Q: What surface does this minibinder cover on its target, a PIN domain-containing protein from a Candidatus Woesearchaeota archaeon?

Target: MKFVVDTGAMLSLASSLHFGKIRSLYELIITETIEHELQQFAVYNDNLGLKAQEVLKLKLVKKMPRHLLSLPLEKGEIEVFSLAYEEKCIALTDDAHAARVLREKFDVRVRPSFYVLVLLYKHKKISKEELIQDIDSILIRRNWLNGALWEYARREMEKL

Starting binder: GEKRETFRRFLEAVNDIAGSADLYYKEKAKALQELIPDLGKAMVAHGEPEEALRDLRRIFRAIAGAKSSQQLSRAVYELSSLIREAMNS

A model of the two together, with the target as the first chain:
């Protein structure tokens, strides 16, 4: 299974205690603009910047869409969604606005980054306790880019 | 205590704005700019150091000047870090 991943979602996944397992099970694809955005984060020496530096060293699969969808979104978002459309795979974004705009106009599957952790749990690669611990680590220790999303994820996973 | 709860409420407000499906990044930036003066007052009231207040002003300028959702996301990360430090100080 492969995913086209934007900058925020990539940094979320890279902060997972199970990122090595994620990379071994799934192909994570980025675009040229997403790589450039990661480079902009990588100039900082805080936890988020260090994660961007680590991701850039991984030599992830980089692809560009052949055709761009007509969307009132930023270049990086349009690239990710257009590529996911062409590759017939899920786009990962933690930007709720971008996800909503896409869903209103095109039949492209879009999911937040924590969906990948749910897949690890459903496929028995991690336990429920490991899933909750990972969400807590991301939410509490990393001061995440979209804390409300990860707070929601934690609450939903406790119900499992 | 009271200090921790005050800053927890600010962090929750930041997270609600940043996570909104209804707001484009420029609208998120505007909403965050409206929140920051009250956050600054709370930091002064609770005795946060001058360095933290200078950081808040720098973050405010970064939010106001953000030219992409990625730039805004970086500024929000710094804002959230600052609030969490105040919560835990």

A: It covers acidic side chains (E37, D46, E74), a nonpolar patch (F41, Y44, L48), the helical residues A96, H97 and R100, and the stretch from R142 to G147. The binder meets them mainly with its fourth helix and the loop after its first. All structures and outcomes here come from computer prediction, not measurement.

Q: Each trial alters the best binder so far, the reference. What does Y25->F do?

A: It ranks far lower. In the binder's second helix, Y25 rests against target E74; without its hydroxyl, no reliable binding pose emerges. That contact alone does not explain so large a drop.

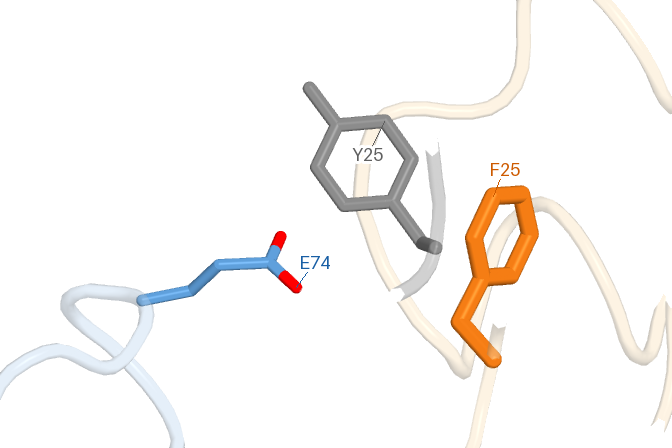
Y25->F overlaid on the reference pose by target E74, with the old side chain gray, the new one orange and target residues blue. The close-ups each come from a single predicted structure, whose polar contacts are dashed; some don't hold up in repeat predictions, and the text doesn't count them.

Q: And S68->W?

A: This is predicted to be strongly deleterious. Loop residue S68 only grazes target E74, and tryptophan leaves the binder's placement uncertain, perhaps because it is too bulky here.

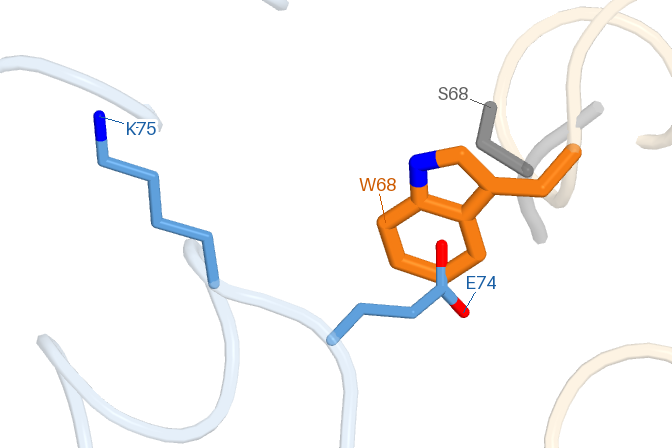
S68->W overlaid on the reference pose near target E74 and K75.

Q: What about A21->F + R74->M?

A: The pair ranks far lower. Binder A21 nestles against target A96 and R100, its backbone hydrogen-bonding to R100. On the fourth helix, R74 touches target F41 and Y44 and forms a salt bridge with D46. No dependable pose remains, and either added bulk or lost charge could be responsible.

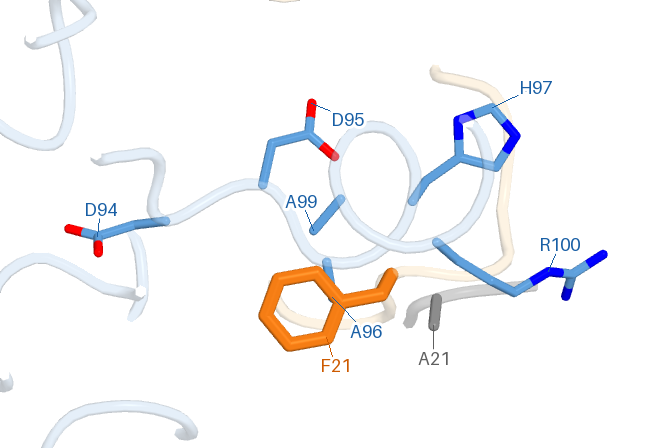
A21->F overlaid on the reference pose near target A96, H97 and R100.

Q: R74->E on its own?

A: It is computed to be highly unfavorable, with no convincing pose. The swap puts a negative charge where arginine pairs with target D46, probably turning attraction into repulsion.

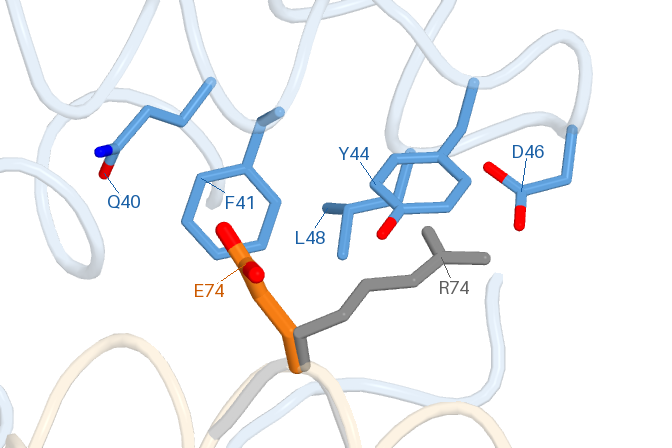
R74->E overlaid on the reference pose near target F41, Y44 and D46.

Q: How does Q70->Y + E78->W fare?

A: It ranks much lower. Y70 keeps glutamine's contacts with target E37 and F41 and adds Q40. W78 leans on target Y44, which glutamate hardly reaches, and hydrogen-bonds to D46. Binder Y77 loses its backbone hydrogen bond to target N143, but the contacts do not readily explain the decline.

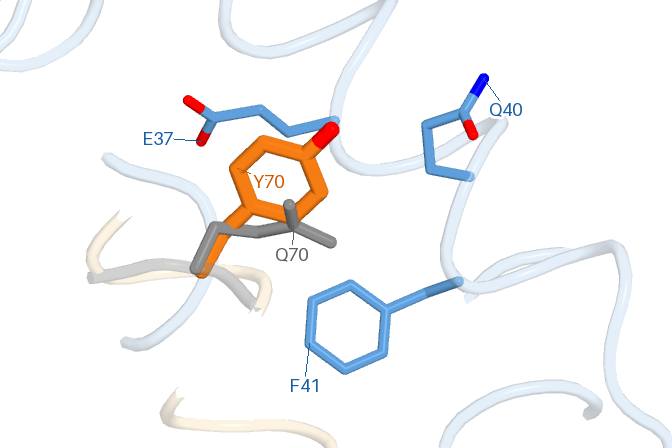
Q70->Y beside target E37, Q40 and F41.

Q: And S69->N + Y77->V?

A: These swaps are predicted to be strongly deleterious. Binder S69 hydrogen-bonds to target E74 through side chain and backbone, while Y77 lies against target L48, R142, N143 and L145. The variant has no trustworthy pose. Valine may be too short to replace the ring, though neither swap is isolated.

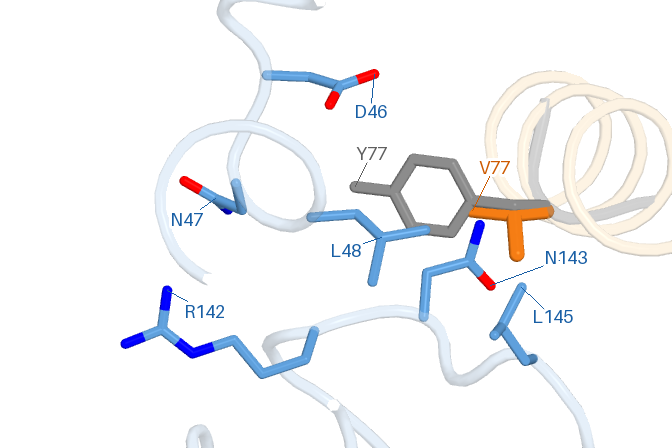
Y77->V overlaid on the reference pose near target L48, R142, N143 and L145.

Q: What comes of D22->L + S69->A?

A: The design ranks far lower, and its pose is unresolved. Leucine cannot make the salt bridge from loop residue D22 to target R100, and alanine lacks the hydroxyl that bonds to target E74. Either loss might matter.

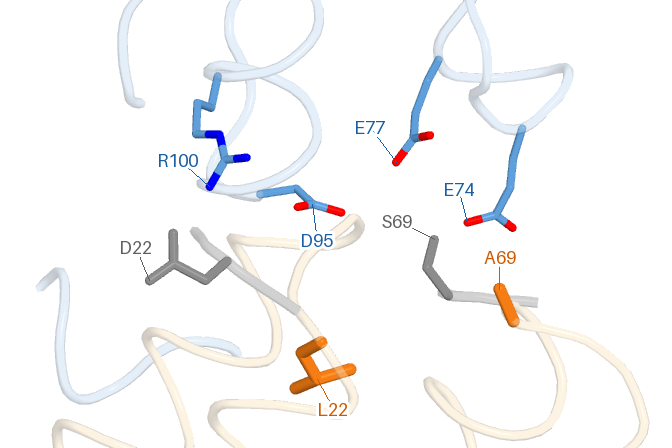
D22->L + S69->A overlaid on the reference pose near target E74, E77, D95 and R100.

Q: S20->D?

A: It is computed to be unfavorable. In the loop, S20 brushes target A96 and H97, whereas aspartate makes no lasting contact. Binder S73 and Y77 gain contact with target W144, but the backbone hydrogen bonds from A21 to target R100 and Y77 to target N143 disappear, suggesting a shifted fit.

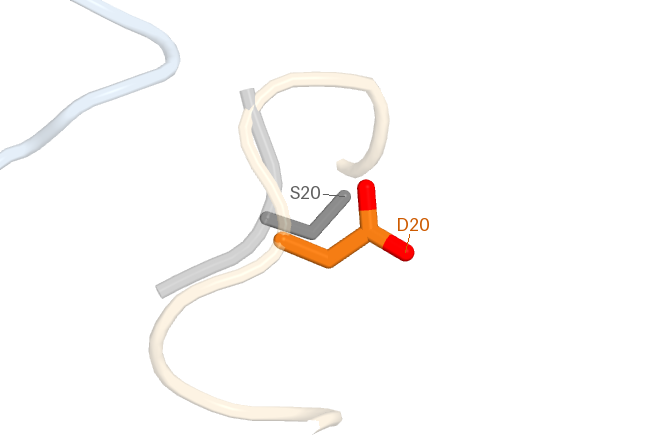
S20->D, with no target residue near enough to draw.

Q: What about S69->K + Q70->V?

A: This ranks higher and becomes the reference. K69 keeps the backbone hydrogen bond to target E74 and adds salt bridges to target E77 and D95. V70 touches target Q40 as well as E37 and F41. Lysine's reach into an acidic cluster plausibly helps, though valine may contribute. The gain comes despite losing binder D22's salt bridge and Y77's backbone hydrogen bond.

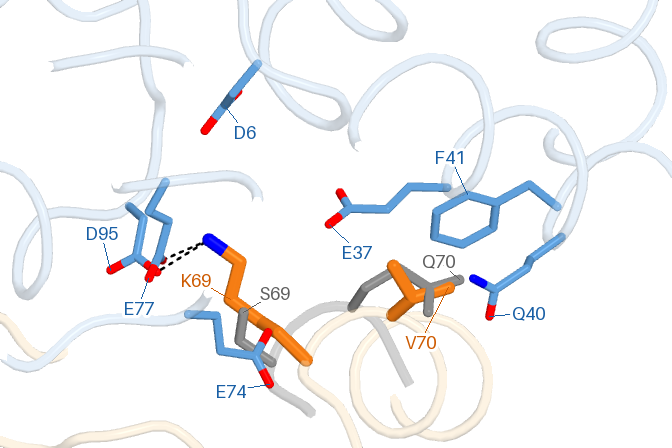
S69->K + Q70->V among target E37, Q40, F41, E74, E77 and D95.

Q: What does Y25->F do in this setting?

A: Now it is predicted to be neutral, and the reference stays. Both rings rest on target E74. The hydroxyl seems dispensable here, perhaps because the fourth helix is better anchored.

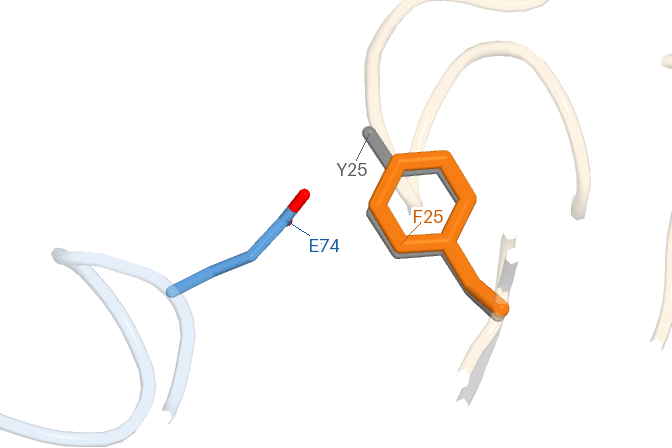
Y25->F beside target E74.

Q: And K67->Q + R74->L?

A: The combination is computed to be very unfavorable, yielding no reliable pose. Loop residue K67 only skims target E74, whereas binder R74 contacts target Y44 and pairs with D46. Both swaps remove a positive charge, and the lost salt bridge is the likelier cause.

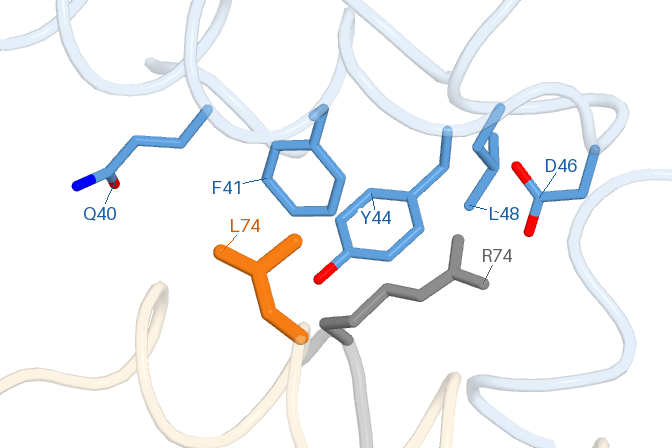
R74->L near target F41, Y44 and D46.

Q: R74->M alone?

A: It ranks far lower, again without a credible pose. Methionine is long and flexible but cannot form a salt bridge with target D46. Together with the glutamate result, this suggests that the position needs positive charge.

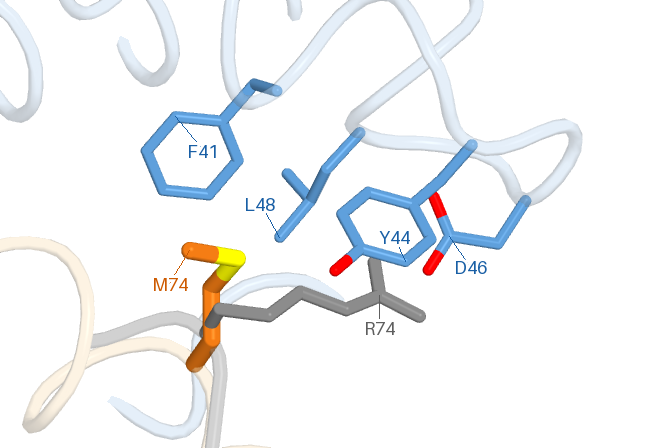
R74->M near target F41, Y44, D46 and L48.

Q: How about Y24->F + K67->Y?

A: The prediction is deleterious. In the loop, F24 touches target H97 as tyrosine does, and Y67 stays as marginal to target E74 as lysine. The contacts offer no explanation.

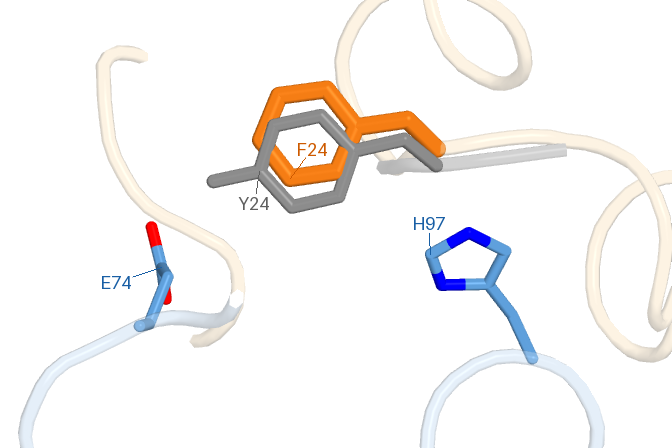
Y24->F near target E74 and H97.

Q: And K69->R + V76->P?

A: This ranks much lower. R69 retains the salt bridges to target E77 and D95 but not the backbone hydrogen bond to E74, and P76 loses valine's contact with target L145. Binder Y24 and Y25 gain hydrogen bonds to target E74, and K28 pairs with target D95. Proline may distort the fourth helix, so arginine cannot be judged separately.

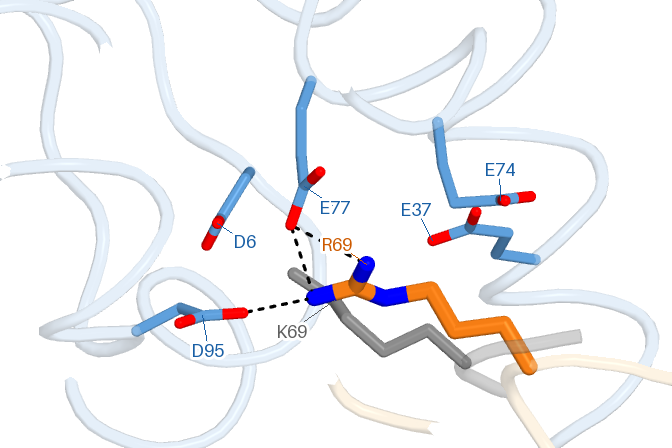
K69->R among target E74, E77 and D95.

Q: What does Y25->W + D55->E give?

A: It is predicted to be beneficial, and both swaps carry forward. W25 keeps the contact with target E74 and adds a hydrogen bond, which its ring NH can donate. Binder Y24 also bonds to E74, while K69 loses its backbone bond there. Position 55, in the third helix, has no stable target contact either way, so tryptophan is the likelier, though unproven, contributor.

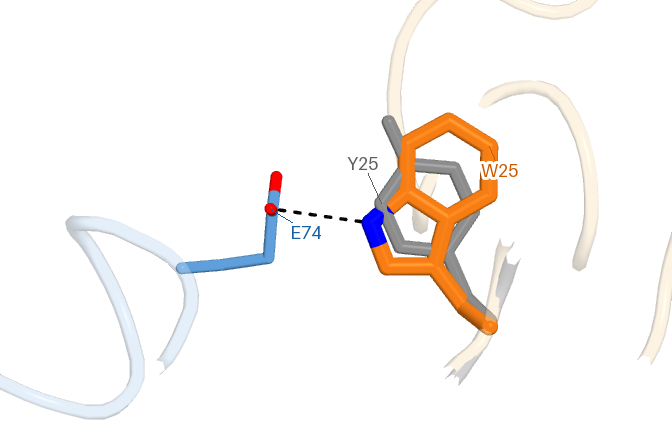
Y25->W beside target E74.

Q: Y24->D?

A: The swap is computed to be favorable, making this the reference. Aspartate gives up tyrosine's hydrogen bond to target E74 but stays against H97, and binder K28 gains a salt bridge to target D95. A smaller, acidic residue may suit the histidine or let the second helix settle closer.

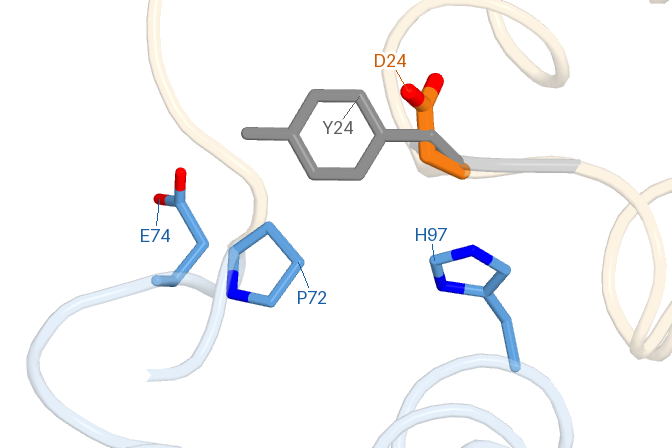
Y24->D near target P72, E74 and H97.

Q: And L23->F + S73->G?

A: The pair ranks lower. Loop position 23 hardly reaches target H97 with either side chain. S73 sits against target F41, while glycine only grazes F41 and W144 and may loosen the fourth helix. Binder K69 regains its backbone bond to target E74, but D24 loses contact with target H97.

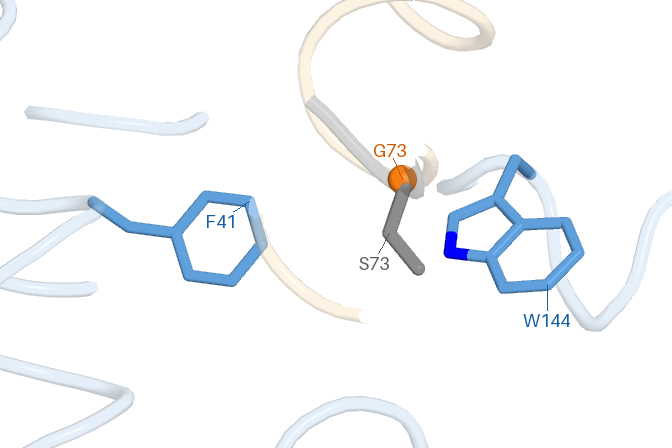
S73->G near target F41 and W144.

Q: Which design is best overall?

A: The one carrying Y24->D + Y25->W + D55->E + S69->K + Q70->V. It ranks far higher than the start, with a confidently predicted interface.

Final binder: GEKRETFRRFLEAVNDIAGSADLDWKEKAKALQELIPDLGKAMVAHGEPEEALRELRRIFRAIAGAKSKVQLSRAVYELSSLIREAMNS

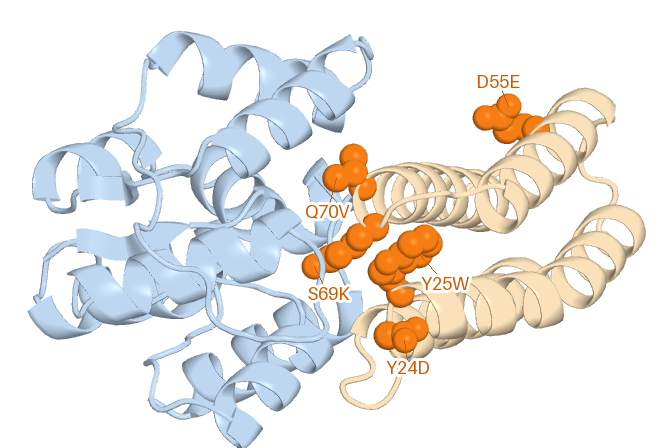
The final complex, with the target pale blue, the binder pale orange and the changed side chains as orange spheres.

Q: What does this target want from a binder?

A: The predictions favor positive charges facing its acidic residues: binder R74 at target D46, K69 at target E77 and D95, and K28 at target D95. The evidence is clearest for R74. They also favor an aromatic hydrogen-bond donor at binder position 25 against target E74, and aspartate over tyrosine at 24 beside target H97.

Compact binder residues complete the fit: V70 and S73 against target F41, and A21 against target A96. Binder Y77 spreads its ring across target D46, L48, N143 and W144, with R84 touching target N143 and N15 touching target G147.

The predictions argue against an acidic or uncharged residue at binder position 74, aspartate at 20 and tryptophan at 68. Proline or glycine in the fourth helix, large rings at 21, 70 and 78, and a shortened side chain at 77 are also suspect, though each appears only alongside another swap.